Designing a minibinder for a Methanosarcina mazei hydrolase

The starting design is a 63-residue helical minibinder with no dependable placement on its target, putative 2'-deoxynucleoside 5'-phosphate N-hydrolase 1 from Methanosarcina mazei. All structures and effects on binding described here are computer predictions, not bench measurements.

Target sequence: MYSKESCERCEEMEKIIPSGQGKKSIFLSGSIRGGRQLLETYRFIYDALEEAGAEVLSWHVADPELEKTESKMTEQEIYARDLGLLEKSDALIAEVTVPSTGVGYEICRALVRKIPVLCLHMPDVAVSSMVLGNPDTLMEVRSYPDKEALKEIIIDFIRAL

Starting design: QKKSELFKGKILDMEDIAALYALLFSEEELEEMAKKARGKSRRRNYERFLRQAIKENKKKKKQ

Backbone model:
């Protein structure tokens, strides 16, 4: 006999994000040019978003072969792709543990376009004051001490969309 | 209507982005990328996007 809580949670997911319909599109942003230190974390976030019923439009952020793909692209083509995907997204989720000019730019563009932004970081790291001090009410900043907390934050964010 | 406006960060829909990939990569390259996206990385939305880019590549060859 499975638990009642498991059954209720499945029903809540279906009510908020019906299978195959009304999917929220998320731009997942994270440091690429500053290194790939958090690739495993980006892949975890990607998987958690799909489990929550969302679609990740920036599929390339979690791609271990991203550098190969981008080596065949000009800077202008990379920009056009990323901004095109961001423009189609319902929200931005940014991992800001590792400083990145690109992530900062994408956060700003999302806020200017009035879409929700969730900034995520590991505890005990120096996060930019442009993130921590940003007064925009569309911006939420959360520290995640472990993967269980990270997944819960992501699910709650998607449910609130 | 100038082509330069398409690259100024204006809104590109998924067909436009797929068309960009169709210009950048050969059909052979796109097929390889799609196989990898289906396989170990399990990025089904990426595979779907790459299949659209392959379709865009084929349209341009017939025109």

Each variant is built from and compared with the best design so far, called the reference. Residues belong to the binder unless assigned to the target.

Q: What do p.Met14Asp, p.Ile17Phe and p.Phe25Trp do in and just after helix 2, where no contacts can be assigned?

A: The variant fares as poorly as the start, which remains the reference. It still has no settled position, so contacts offer no explanation.

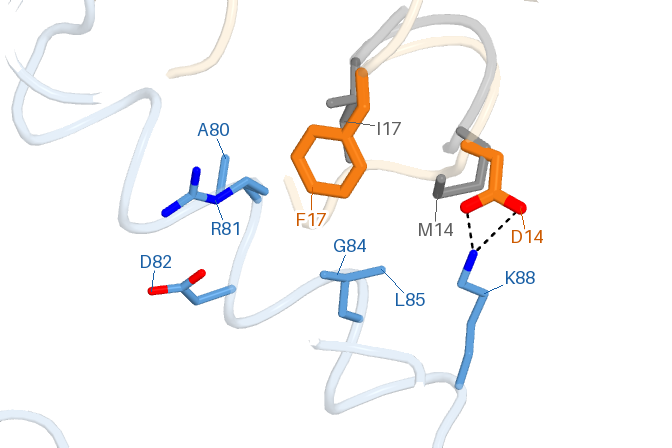
Replacements p.Ile17Phe and p.Met14Asp, with the old binder overlaid on the new pose, old side chains gray, new ones orange, and target residues including Arg81 and Leu85 blue. Dashes in these pictures mark polar contacts in a single prediction; the text follows the consensus of the predictions, so the two can differ.

Q: Still without defined contacts, what follows from p.Ile11Leu and p.Arg43Phe in loops, plus p.Asn45Ser in helix 4?

A: The modelled interface improves, and all three are kept. Leu11 rests against target Leu83 and Gly84, Phe43 meets target Arg43, Tyr46 and Ala62, and Ser45 hydrogen-bonds to target Glu50. An aromatic ring may suit this patch better than a positive charge beside target Arg43, but no replacement is isolated.

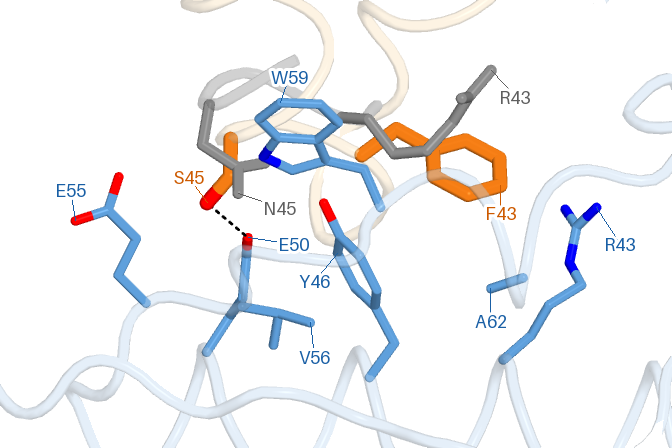
Replacements p.Asn45Ser and p.Arg43Phe with target Arg43, Tyr46, Glu50 and Ala62.

Q: Arg44 in helix 4 grazes target Tyr46 and Glu50. Does p.Arg44Lys matter?

A: The computed effect is neutral, and Arg44 stays. Lysine offers the same charge and the same marginal contacts, which probably explains the tie.

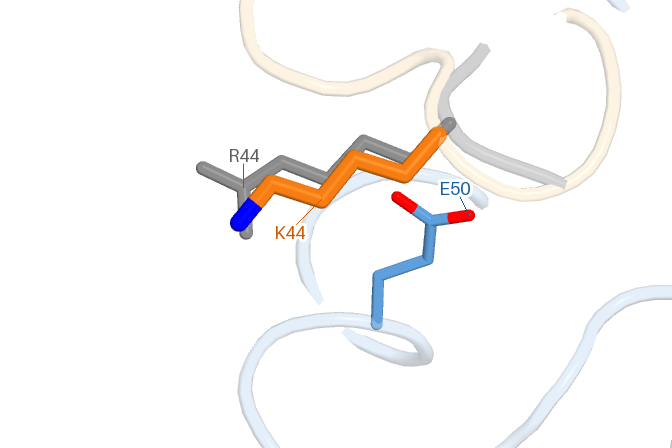
Replacement p.Arg44Lys with target Glu50.

Q: Loop residue Asp13 brushes target Lys88, Phe43 lies by target Tyr46, and Ser45 bonds to target Glu50. What about p.Asp13Asn, p.Phe43Arg and p.Ser45Asn?

A: The modelled interface deteriorates, and the variant is dropped. Reliable placement vanishes although Leu11 remains, suggesting that Phe43, Ser45 or both help seat the binder, though Asn13 could also contribute to the loss.

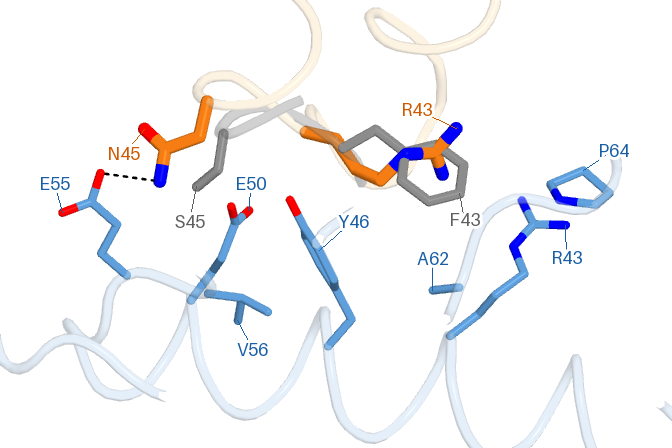
Replacements p.Phe43Arg and p.Ser45Asn with target Arg43, Tyr46 and Glu50.

Q: Lys3 in helix 1 has no lasting target partner, while Tyr46 in helix 4 touches target Trp59 and Asp63. How do p.Lys3Arg and p.Tyr46Met fare?

A: The pair is computed to be favorable and joins the reference. Arg3 forms a salt bridge with target Glu77 and a hydrogen bond to the backbone of target Lys72. Met46 keeps the tyrosine's partners, and Tyr21 reaches target Trp59. Either arginine's reach or methionine's flexibility could help.

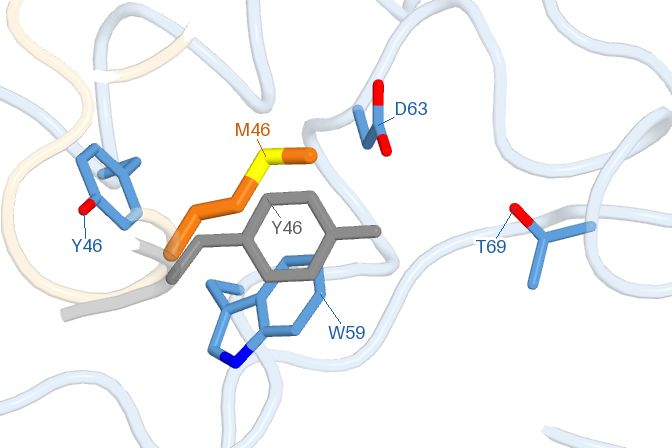
Replacement p.Tyr46Met with target Trp59 and Asp63.

Q: Met14 in helix 2 skims target Leu85, and loop residue Ser41 hardly reaches target Arg43. What comes of p.Met14Glu and p.Ser41Arg?

A: Both are carried forward, as the modelled interface improves. Arg41 forms salt bridges with target Glu40 and Asp47 and lies against target Arg43, bonding to it through its own backbone. These gains plausibly outweigh repulsion between the arginines and between Glu14 and target Glu55.

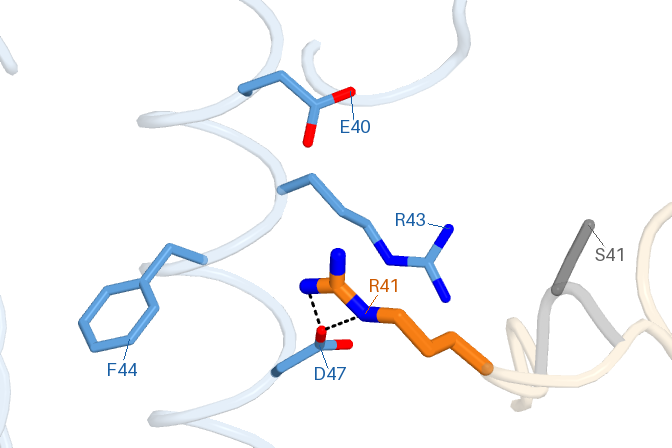
Replacement p.Ser41Arg with target Glu40, Arg43 and Asp47.

Q: Loop residue Leu12 touches target Ala80 and Arg81, sharing a backbone hydrogen bond with the former, while Arg41 holds its salt bridges. What do p.Leu12Tyr and p.Arg41Met bring?

A: The prediction is essentially unchanged, so the reference stands. Both backbone bonds survive, Tyr12 adds contact with target Glu77, and Met41 meets target Pro64. The lost salt bridges may be dispensable, or the new packing may compensate.

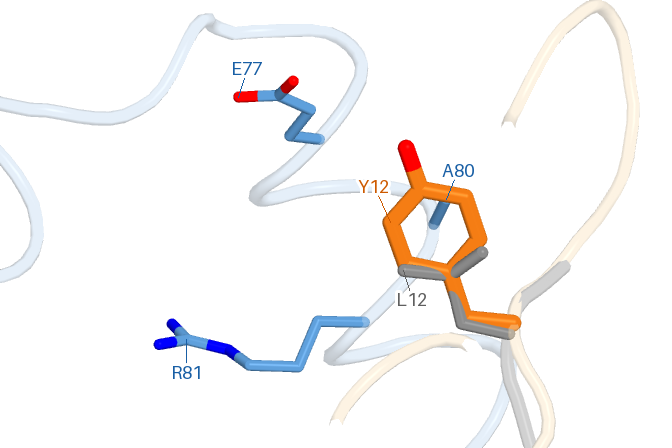
Replacement p.Leu12Tyr with target Glu77, Ala80 and Arg81.

Q: Leu12 sits at target Ala80, Glu29 in helix 3 grazes target Lys72, and Met46 touches target Trp59 and Asp63. What happens with p.Leu12Trp, p.Glu29Ser and p.Met46Trp?

A: The modelled interface deteriorates sharply, and none is kept. The binder loses its defined position. One or both tryptophans may be too bulky, although each site has accommodated tyrosine.

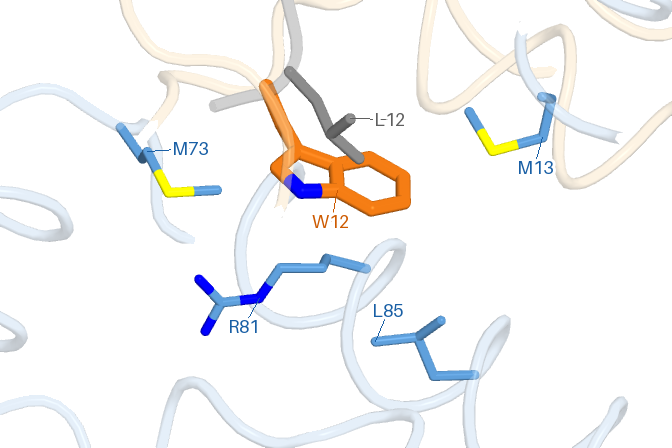
Replacement p.Leu12Trp, with the old binder overlaid on the new pose, and target Met73, Arg81 and Leu85.

Q: Lys60, late in helix 4, makes no persistent target contact. What does p.Lys60Ile do?

A: It is computed to be favorable and is retained. Ile60 finds no partner either, and Arg41 loses its bridge to target Glu40. The contacts do not explain this gain.

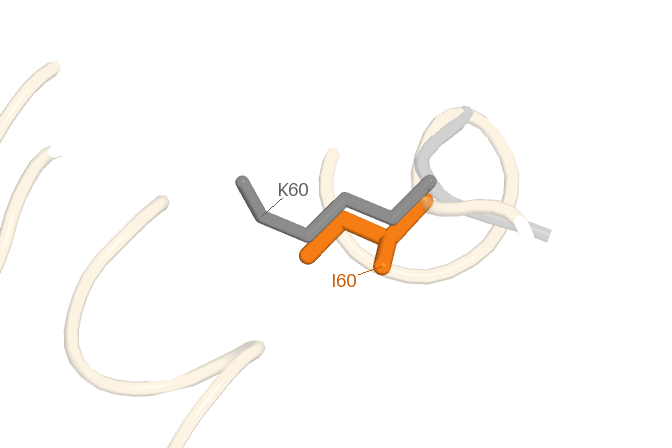
Replacement p.Lys60Ile, with no target residue near enough to draw.

Q: Arg3 pairs with target Glu77, the loop backbone at Arg42 bonds to target Arg43, and Ser45 bonds to target Tyr46, Glu50 and Val56. How about p.Arg3Met, p.Arg42Glu and p.Ser45Trp?

A: This set is computed to be strongly unfavorable and is discarded. Met3 loses the salt bridge, Glu42 pairs with target Arg43 but approaches negative target Asp47, and Trp45 lies against target Glu55 and Val56 without serine's hydrogen bonds. Lost polar contacts are a likely cost.

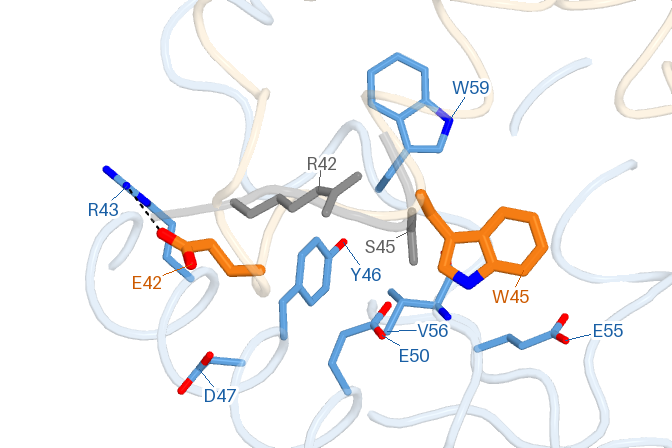
Replacements p.Ser45Trp and p.Arg42Glu with target Arg43, Asp47, Glu55 and Val56.

Q: With Leu12 against target Ala80 and Arg81, and Arg41 bridging to target Asp47, what results from p.Leu12Arg and p.Arg41Glu?

A: The reference holds, because the modelled interface deteriorates greatly. Arg12 loses the backbone bond and only brushes target Gly84 and Lys88. Glu41 pairs with target Arg43, but Arg42 loses its bond there. Disturbance of either loop could be responsible.

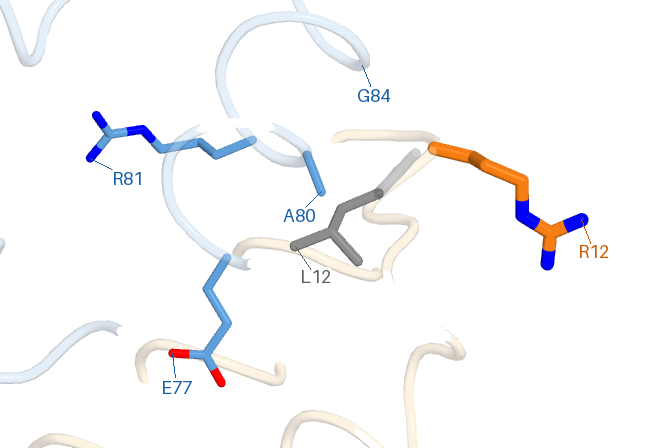
Replacement p.Leu12Arg with target Ala80, Arg81 and Gly84.

Q: Leu11 touches target Tyr79, Leu83 and Gly84, Leu24 in helix 2 meets target Lys72, and Phe43 covers the patch around target Tyr46 and Trp59. What of p.Leu11Phe, p.Leu24Glu and p.Phe43Asp?

A: Together they are computed to be highly unfavorable and are set aside. No trustworthy placement remains. Putting aspartate on an aromatic patch near target Asp63 is one plausible cause.

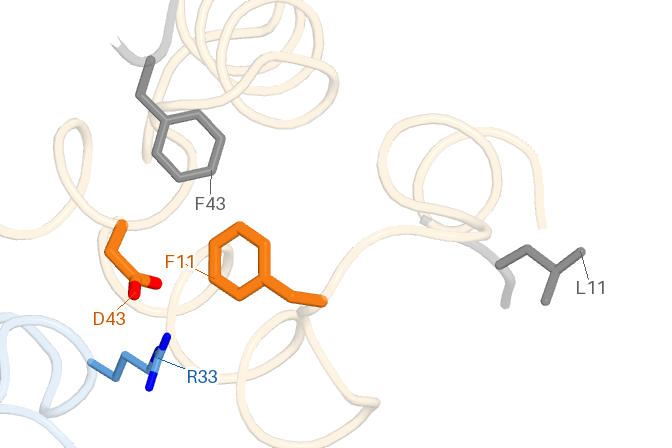
Replacements p.Phe43Asp and p.Leu11Phe, with the old binder overlaid on the new pose, and target Arg33.

Q: Neither Leu6 in helix 1 nor Ala34 in helix 3 consistently touches the target. What is the effect of p.Leu6Lys and p.Ala34Leu?

A: The modelled interface improves, making this the reference. Neither new residue engages the target. Arg41 regains target Glu40, while Ser45 loses its backbone bond to target Glu50. An effect on the binder's own fold is possible, but the contacts give no clear reason.

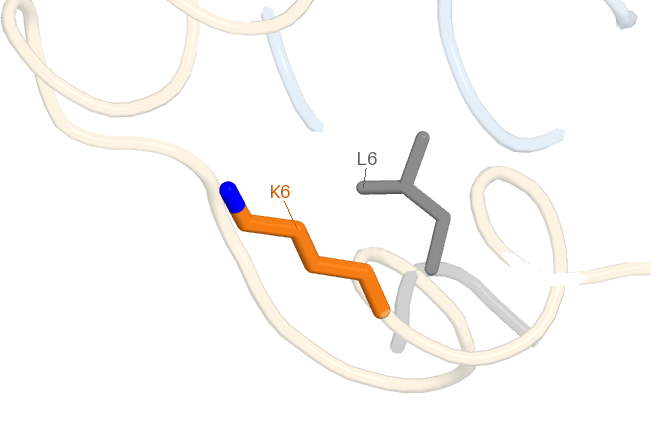
Replacement p.Leu6Lys, with the old binder overlaid on the new pose and no target residue close enough to draw.

Q: Arg41 bridges to target Glu40 and Asp47, and Ser45 nestles against target Tyr46 and Trp59. Where do p.Arg41Gln and p.Ser45Trp lead?

A: The modelled interface deteriorates markedly, and neither is adopted. The binder shifts. Gln41 bonds to target Arg43 without salt bridges, and Trp45 touches target Glu55, Leu57, Trp59 and Leu85 but makes no bond to target Tyr46. Both Trp45 variants do badly, hinting that this site prefers a small polar residue.

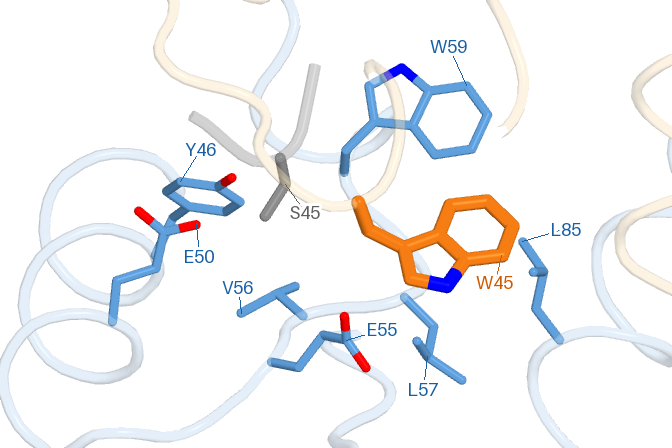
Replacement p.Ser45Trp with target Tyr46, Glu55, Leu57 and Trp59.

Q: Leu11 rests on target Leu83 and Gly84, and Glu14 sits near the like-charged target Glu55. How do p.Leu11Ser and p.Glu14Asn compare?

A: They are computed to be very unfavorable and are left behind. Ser11 still touches target Leu83 and bonds to target Glu87, while Asn14 meets target Lys88. Leu12 loses target Arg81, and Phe43 loses target Trp59. Reduced nonpolar packing may outweigh any relief from repulsion.

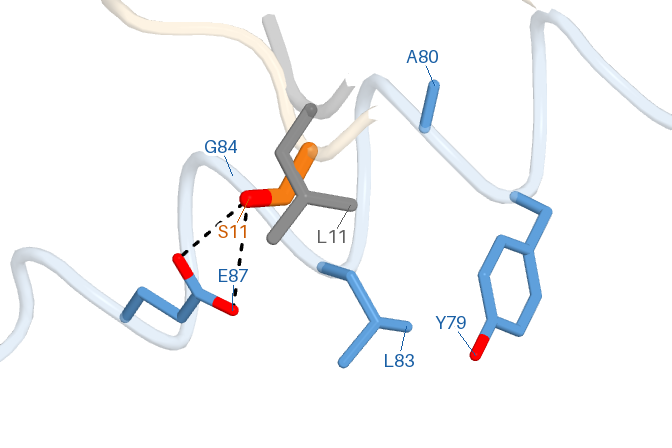
Replacement p.Leu11Ser with target Leu83, Gly84 and Glu87.

Q: Arg41 pairs with target Glu40 and Asp47, while Phe43 contacts target Arg43, Tyr46, Trp59, Ala62 and Asp63. What follows from p.Arg41Tyr and p.Phe43Lys?

A: The variant is computed to be unfavorable, leaving the reference in place. Tyr41 finds no stable partner. Lys43 touches target Tyr46 and bridges to target Asp47, but sits near positive target Arg43, and Arg42, Arg44 and Ser45 lose hydrogen bonds. The phenyl ring may help position this whole stretch.

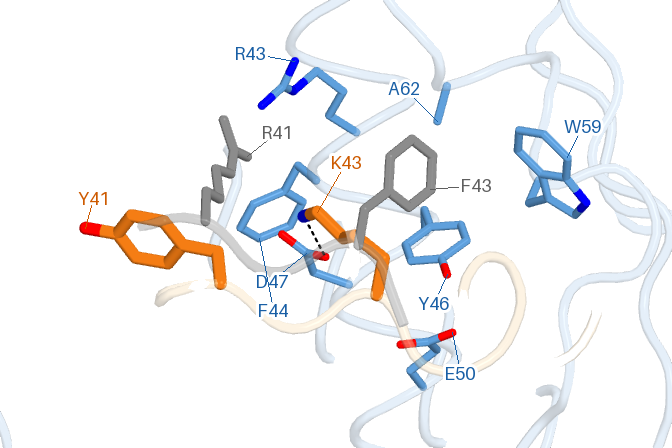
Replacements p.Phe43Lys and p.Arg41Tyr with target Arg43, Tyr46, Asp47 and Trp59.

The best design overall is the reference established by p.Leu6Lys and p.Ala34Leu. It also carries p.Lys3Arg, p.Ile11Leu, p.Met14Glu, p.Ser41Arg, p.Arg43Phe, p.Asn45Ser, p.Tyr46Met and p.Lys60Ile. It is predicted to be far better than the start, with moderate confidence in its interface.

Final design: QKRSEKFKGKLLDEEDIAALYALLFSEEELEEMLKKARGKRRFRSMERFLRQAIKENKKIKKQ

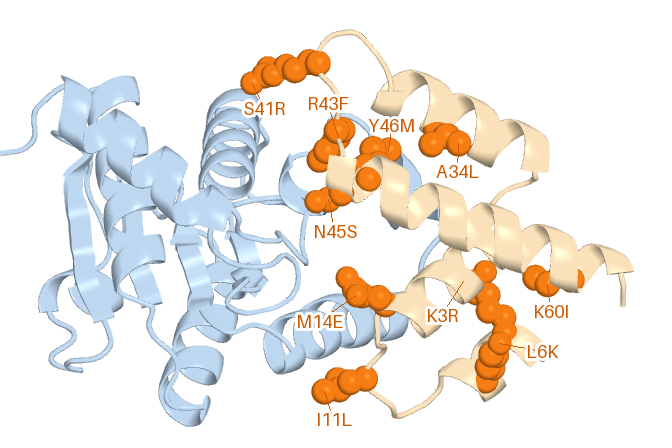
The final complex, with the target pale blue, the binder pale orange, and side chains differing from the start as orange spheres.

For this target, the predictions favor an aromatic residue at binder position 43 and a small hydrogen-bonding one at 45, set against target Tyr46 and Trp59, with nonpolar Met46 and Phe49 also covering that tryptophan. Along the target helix bearing Ala80 to Gly84, they favor leucine at binder position 11 and a residue at 12 that preserves the backbone bond, as leucine and tyrosine do. Arginines at binder positions 3 and 41 complement the target's acidic residues, although Met41 is tolerated alongside Tyr12.

The predictions disfavor variants with charge at binder position 43, tryptophan at 45 or at 12 and 46 together, arginine at 12, or serine at 11. Each of these warnings is inferred from combined replacements. Positions away from the interface also deserve attention, since Ile60 helps the prediction without any lasting target contact.